Editing a nanobody against Ail/OmpX

The target is Ail/OmpX from Enterobacterales: MKSSIKVATLFMLAGMSGMAAANDTKSTVSLGYAFSNYKGNLSGNSPGANIKYNWEDLNSKWGVIGSVTRTSSDLKINNSDLKGSISHLSVLAGPSYAVSDMVSLYGLVGISHDRIKFPSEIGGADSVNSFAYGAGVRVTPISNWSVDLSYENMRNNRSEKTSEPLKIGTWAIGVGYSF

The starting nanobody, numbered sequentially rather than by an antibody scheme: QVQLVESGGGLVQAGGSLRLSCAASGNTGRYSVMGWYRQTPGSQRELVATILIRIGRPAGNTNYVDSVKGRFTISGDNAKNTVYLQMSSLKPEDTAVYYCNLGRVTVRGGPDYDYWGQGTQVTVSS

A model of the two together, with the target as the first chain:
């Protein structure tokens, strides 16, 4: 958790430094609510948060967007009182394009890190890194303020051949400020 | 639909050994935990041992109730959807009906149900 916060902070600071050096550009910082849905050999939902930074060249309408998402929740083993935890962290980046004065679209690729901590009766923890991808839209109805909506997907096929792969789909909705 | 078939129970002298097996058949790909529970008349079903079979990395994480640690070993063959309980140094208090369980690991809001075998009697005489 502390490491994830430090990484997000450094990303934000690095983006702001690049912003200060650029002309004819627009930066957008978005904060949002995230909601992960698990399918496969796990099932259920986890809430969390999302941060995005988009740097756009106003001349070309192309830009670069970065996205960090974290969700977490409790795990339950069988039909029992045993509980553990699961966390999902993704770091994605990709191109953005302003299709109009109000609307930008973007694509995202990157890595997710998913950690499962089991109840003390079972013991141990398991983690996996996987490829993740997504897409989203930013709508700017009022000067400098935007609404951001994205979906990212991850699938891990490293389980045994006889099990369903783990799939994580994550929605994020947020508000952005451009400067 | 899943079926669990247990075998290996029986009567054994104190200090002896038994090996229980449980084979799961059917659509098992959504289930991530197998285990053994035991129950004596008039008591609640007690967890004995569990093994993770399908979570994120190679299976094999195990857990045991304190009363059987060092004496019982759970193991599994994920290709055959089979779990084994090797019981050694058996004591009269280990006498119970032993049930195989196939369960899920769920995140909040997910469906949560499991399958049970019919049970196999283990009797340890003094």
């Amino acid at each position: 958790m502390k490491s994830s916060i430090k990484v997000a902070t450094l990303f934000m600071l690095a983006g702001m430094s690049g912003m200060a050096a650029a002309n004819d550009t627009k930066s957008t910082v978005s904060l949002g609510y995230a909601f992960s849905n698990y399918k496969g050999n796990l099932s259920g939902n986890s809430p969390g948060a999302n941060i995005k930074y988009n740097w756009e060249d106003l001349n070309s309408k192309w830009g670069v967007i970065g996205s960090v998402t974290r969700t977490s929740s409790d795990l339950k083993i069988n039909n029992s009182d045993l509980k553990g935890s699961i966390s999902h962290l993704s770091v994605l980046a990709g191109p953005s394009y302003a299709v109009s004065d109000m609307v930008s679209l973007y694509g995202l690729v990157g890595i997710s890190h998913d950690r499962i901590k089991f109840p003390s009766e079972i013991g141990g923890a398991d983690s996996v890194n996987s490829f993740a991808y997504g897409a989203g839209v930013r709508v700017t109805p009022i000067s400098n303020w935007s609404v951001d909506l994205s979906y990212e997907n991850m699938r891990n096929n490293r389980s045994e051949k006889t099990s369903e792969p783990l799939k994580i789909g994550t929605w994020a909705i947020g508000v952005g400020y451009s400067f | 639909q899943v079926q669990l078939v247990e075998s290996g129970g029986g009567l054994v002298q104190a200090g002896g050994s038994l090996r229980l097996s449980c084979a799961a058949s059917g659509n098992t790909g959504r289930y991530s935990v197998m285990g053994w529970y035991r129950q004596t008349p008039g008591s609640q079903r007690e967890l004995v041992a569990t093994i993770l079979i399908r979570i994120g990395r190679p299976a094999g994480n195990t857990n045991y109730v304190d009363s059987v640690k060092g004496r019982f070993t759970i193991s599994g063959d994920n290709a055959k959807n089979t779990v084994y309980l090797q019981m050694s140094s058996l004591k009269p208090e280990d006498t119970a009906v032993y049930y195989c369980n196939l369960g899920r690991v769920t995140v909040r809001g997910g469906p949560d149900y499991d399958y049970w075998g019919q049970g196999t009697q283990v009797t340890v005489s003094s």

All structures and binding outcomes here are computed predictions, and none has been measured.

1. Problem: What would you expect R108S and D112E, both in the binder's CDR3, to do to binding? Solution: Probably nothing, by the prediction. Ser108 keeps the backbone hydrogen bond with target Asp74 but loses arginine's bond with Asn45 and its packing on Pro47. Glu112 preserves the negative charge and the salt bridge to target Lys76, while binder Asp114 gains contact with target Asn78. The starting design stays.

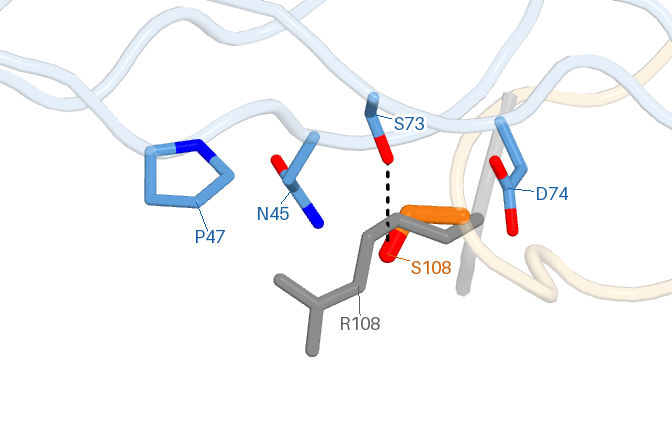
R108S near target Asn45, Pro47 and Asp74, with the old side chain gray, the new one orange and target residues blue. Dashes in these pictures mark polar contacts in a single prediction; the discussion ignores those that don't recur across predictions.

2. Problem: Do R57K in CDR2 and V107P in CDR3 do anything to binding? Solution: Not really, the pair is predicted to be neutral. Lys57 keeps the salt bridge to target Asp126 but loses a backbone hydrogen bond to it. Pro107 still packs around target Tyr38 and Ile86 but, having no amide hydrogen, gives up valine's backbone bond with Ser43. The pose shifts, bringing binder Arg30 onto target Asn41 and binder Tyr31 onto target Ile116. Neither edit is kept.

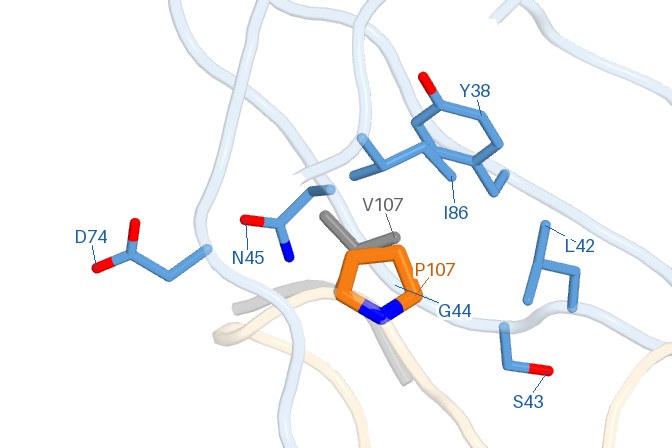
V107P near target Tyr38, Ser43, Gly44 and Ile86.

3. Problem: Does N101L, at the base of CDR3, reduce binding? Solution: Yes, it reduces predicted binding. Asn101 hydrogen-bonds to Asn78 in a target loop, which a leucine side chain cannot do. The variant has no reliable pose, so the lost bond is only a likely cause. Asn101 stays.

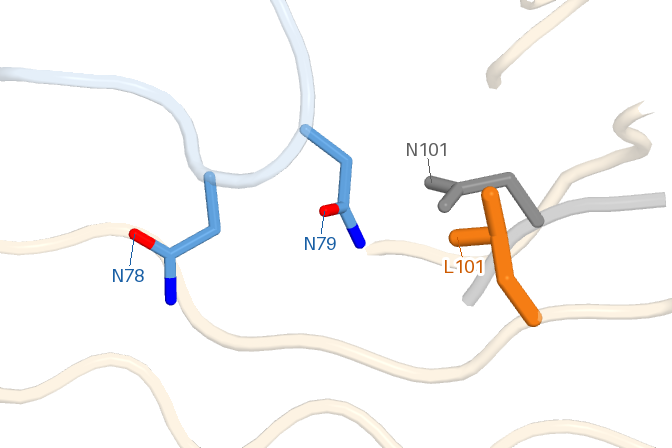
N101L near target Asn78 and Asn79.

4. Problem: Is the V107G variant worse at binding than the best design so far? Solution: No, it is predicted to be better. Glycine sheds valine's packing on target Tyr38, Leu75, Ile86 and their neighbors, yet keeps the backbone bond with Ser43. The pose shifts as in variant 2: CDR1 loses contacts with target Glu164, while its Arg30 and Tyr31 settle on target Asn41 and Ile116. Glycine may allow this seating without sacrificing the bond that proline loses. V107G is carried forward.

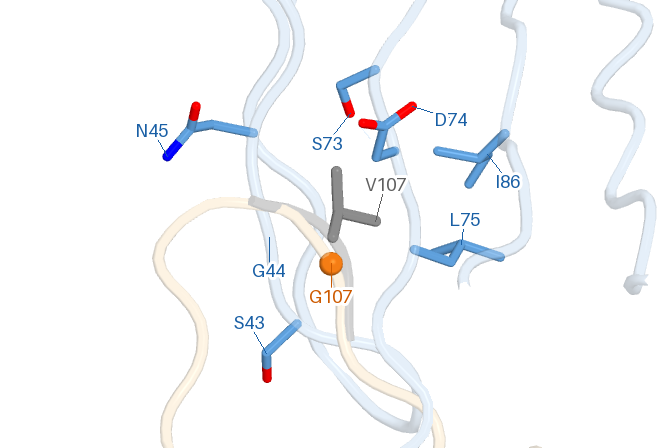
V107G near target Ser43, Gly44, Leu75 and Ile86.

5. Problem: Would V33L in CDR1 hurt the binder's grip? Solution: No, it is expected to improve it. Like valine, Leu33 packs on target Ile77, Asn79 and Ile122 and bonds to Asn79 through its backbone. Its longer side chain may fit better against the two isoleucines. Binder Ile55 and Arg57 also gain contacts with target Arg158. V33L is carried forward.

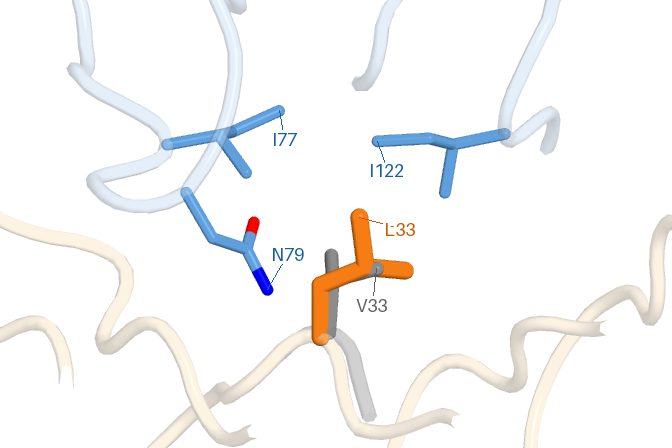
V33L near target Ile77, Asn79 and Ile122.

6. Problem: What would you expect from L33I in CDR1 together with R104H in CDR3? Solution: Much weaker binding, by the prediction. Ile33 retains leucine's partners, and His104 retains arginine's backbone bonds with target Asn78. The losses lie elsewhere: binder Arg30 leaves target Leu166, and the new contacts with target Arg158 disappear. This variant cannot separate the two edits, and both are dropped.

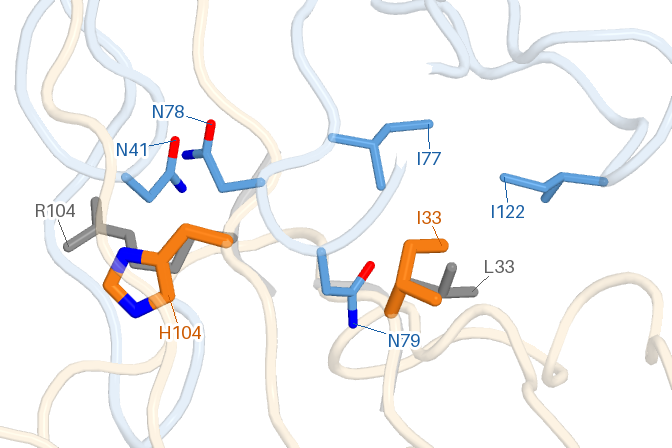
L33I and R104H near target Ile77, Asn78, Asn79 and Ile122.

7. Problem: Does N101L do anything to binding now that Gly107 and Leu33 are in place? Solution: Yes, it greatly weakens predicted binding. Binder Asn101 now hydrogen-bonds to target Asn79, and leucine again yields no trustworthy pose. Setbacks in two backgrounds suggest that this polar stretch of the target needs a polar partner. Asn101 stays.

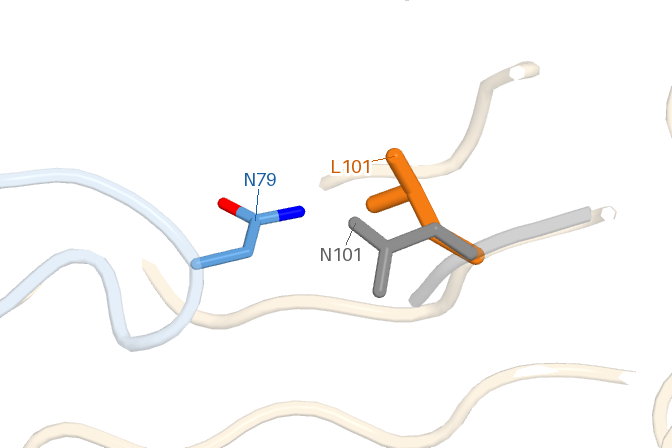
N101L near target Asn79, with the variant laid onto the earlier design's pose.

8. Problem: Does G29L in CDR1 reduce binding? Solution: Yes, the predicted reduction is large. Gly29 only grazes target Asn41, and leucine adds just a brush with Thr162. Next door, binder Arg30 loses its backbone bond with target Asn41 and its packing on Leu166, although binder Tyr31 and Val105 gain some packing. Glycine may permit the loop shape that positions Arg30, and it stays.

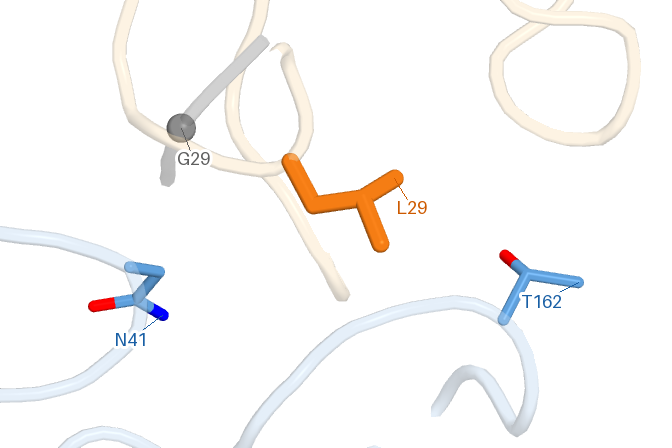
G29L near target Asn41 and Thr162.

9. Problem: Is the variant with G110R and D114G, both in CDR3, worse at binding than the best design so far? Solution: Yes, it is predicted to be far worse. Before the edits, the Gly110 backbone bonds to target Lys76, and Asp114 packs on target Asn78 and Asn79. No dependable pose emerges afterward. Arginine might strain the loop or repel Lys76, and Gly114 has no side chain to pack, so either could be responsible. Both are dropped.

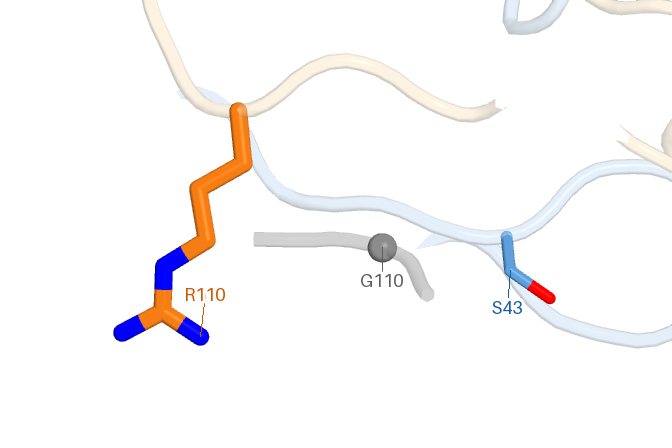
G110R near target Ser43, with the variant laid onto the earlier design's pose.

10. Problem: Would R104I and D112G in CDR3 hurt the binder's grip? Solution: No, they are expected to improve it. Ile104 keeps arginine's backbone bonds with target Asn78. Gly112 gives up aspartate's salt bridge to target Lys76 and most of its contact with Asn78, and binder Arg108 loses its backbone bond with target Asp74. These contacts do not explain the gain. Isoleucine may favor an extended backbone, or glycine may ease a turn, but neither is tested alone. Both are carried forward.

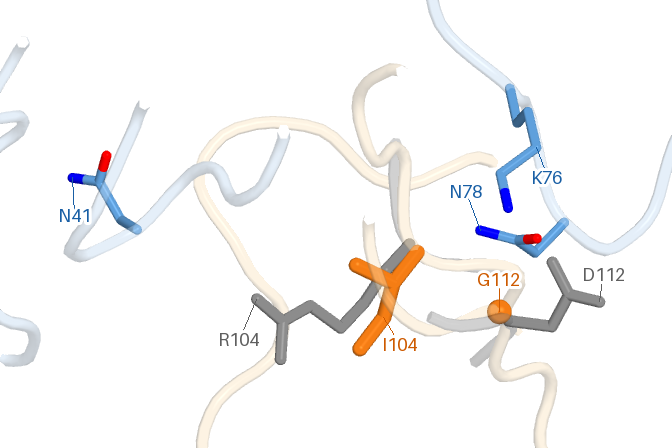
R104I and D112G near target Asn41, Lys76 and Asn78.

11. Problem: What would you expect R108Y in CDR3 to do to binding? Solution: Probably nothing, as modelled. Tyrosine loses arginine's side-chain bond to target Asn45 and its packing on Asn45, Pro47 and Ser73, but keeps the backbone bonds to Asn45 and adds one with Asp74. Binder Gly110 loses its bond to target Lys76. Together with serine in variant 1, this suggests that position 108 works mainly through its backbone. Arg108 stays.

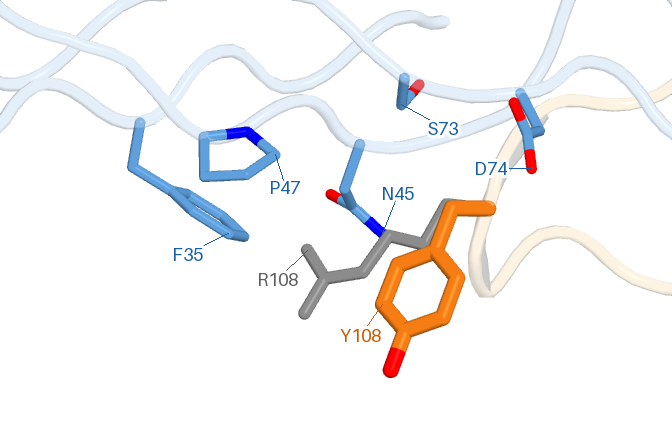
R108Y near target Asn45, Pro47, Ser73 and Asp74.

12. Problem: Does L33P in CDR1 do anything to binding? Solution: Yes, it sharply weakens predicted binding. Leu33 packs on target Ile77 and Ile122 and makes a backbone bond to Asn79. Proline has a shorter reach, restricts the backbone and cannot donate a hydrogen bond. Any of these could matter, but there is no credible pose to inspect. Leu33 stays.

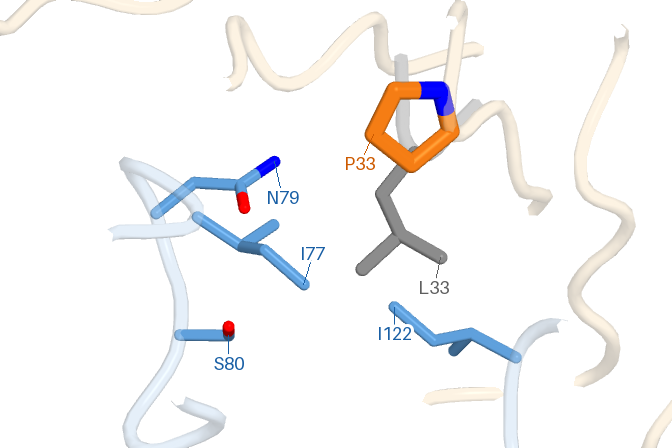
L33P near target Ile77, Asn79 and Ile122.

13. Problem: Does combining R57K in CDR2 with R108Y in CDR3 reduce binding? Solution: No, predicted binding holds. Lys57 preserves the salt bridge to target Asp126 and avoids arginine's close approach to the like-charged target Arg158. Tyr108 again keeps its backbone bonds with target Asn45 while losing the side-chain contacts. Either positive residue appears to serve at position 57. Neither edit is kept.

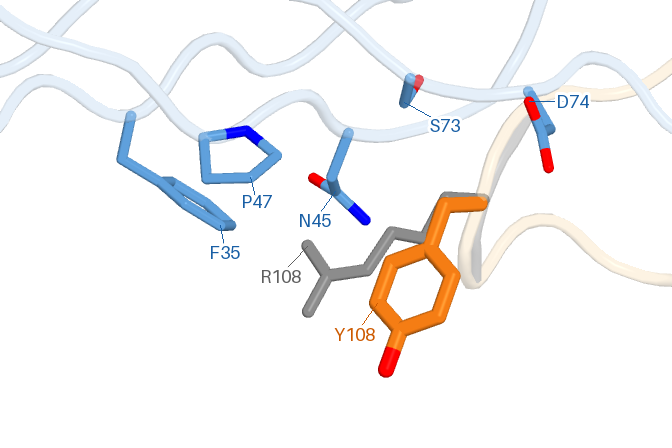
R108Y near target Phe35, Asn45, Pro47 and Ser73.

14. Problem: Is the R30F variant, edited in CDR1, worse at binding than the best design so far? Solution: Yes, it is computed to be far worse. Phenylalanine removes a positive charge near target Arg158, packs on that residue, and keeps the backbone bond with Asn41 and the packing on Leu166. However, it cannot make arginine's side-chain hydrogen bond to Asn41. Binder Asn61 and Gly110 also lose contacts with target Gly123 and Lys76, respectively. These losses seem to outweigh any relief of repulsion, and Arg30 stays.

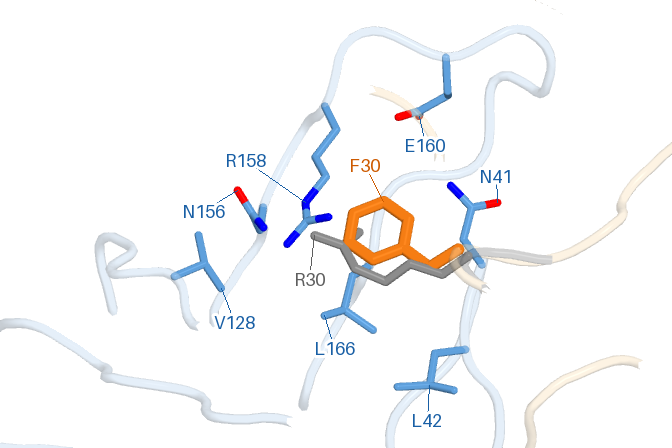
R30F near target Asn41, Arg158 and Leu166.

15. Problem: Would L102M in CDR3 hurt the binder's grip? Solution: No, binding is expected to hold steady. Leucine and methionine both make only glancing contact with target Asn79, so this swap between hydrophobic residues probably changes little at the interface. Leu102 stays.

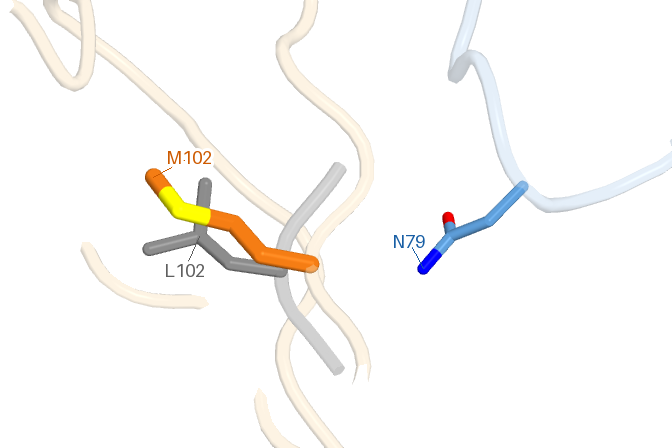
L102M near target Asn79.

16. Problem: What would you expect G107L and G112Q in CDR3 to do to binding? Solution: Probably weaken it greatly, by the prediction. Leu107 keeps the backbone bond with target Ser43 and adds packing on Tyr38, Leu42, Leu75 and Ile86. Gln112, like glycine, only skims target Lys76 and Asn78. Meanwhile binder Thr106 loses its bond to target Asn78, and binder Arg108 loses packing on target Asn45 and Ser73. Bulk at 107 may displace its neighbors, which would fit variant 4, but Gln112 could contribute. Both glycines stay.

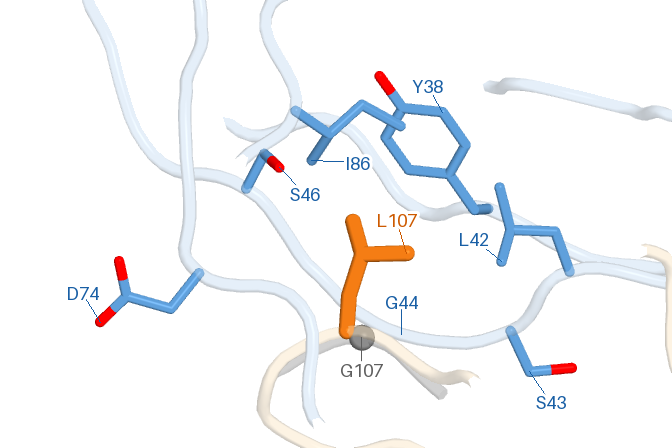
G107L near target Tyr38, Leu42, Ser43 and Ile86.

17. Problem: Does L33I alone do anything to binding? Solution: Yes, it greatly weakens predicted binding. Ile33 keeps the packing on target Ile77 and Ile122 and the backbone bond to Asn79, but no longer packs on Asn79. That small change hardly explains so large a drop. Isoleucine and valine both branch next to the backbone and both trail leucine, so shape probably matters here. This edit may also account for variant 6. Leu33 stays.

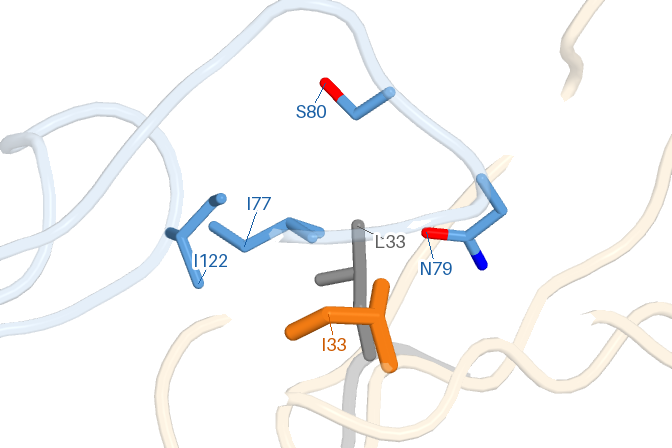
L33I near target Ile77, Asn79 and Ile122.

The best design overall is variant 10, carrying V33L, R104I, V107G and D112G. It is predicted to bind far better than the starting design, with a confidently modelled interface.

Its sequence is: QVQLVESGGGLVQAGGSLRLSCAASGNTGRYSLMGWYRQTPGSQRELVATILIRIGRPAGNTNYVDSVKGRFTISGDNAKNTVYLQMSSLKPEDTAVYYCNLGIVTGRGGPGYDYWGQGTQVTVSS

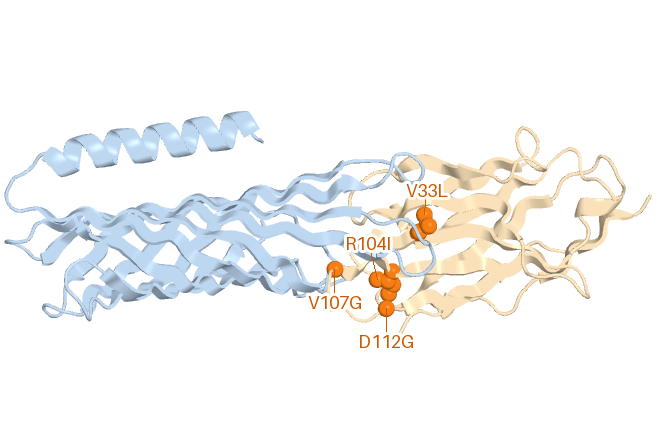
The final complex, with the target pale blue, the binder pale orange and side chains that differ from the start as orange spheres.

The predictions favor a binder whose CDR3 residues 104 to 108 make backbone hydrogen bonds with target Asn78, Lys76, Ser43 and Asn45. Glycine is preferred at binder position 107, Ile104 with Gly112 is a favorable pair, and positions 102 and 108 tolerate the swaps tried.

For hydrophobic contact, they favor binder Leu33 against target Ile77 and Ile122. Binder Tyr31, Leu52 and Val105 also pack on target Phe118, though none was varied. The polar positions call for binder Asn101 facing target Asn79, binder Arg30 bonding to target Asn41, and arginine or lysine at binder position 57 opposite target Asp126.

The predictions argue against isoleucine or proline at binder position 33, leucine at 29 or 101, phenylalanine at 30, and the pairs G110R with D114G and G107L with G112Q. On this target, extra packing appears to be a poor trade when it disturbs nearby hydrogen bonds.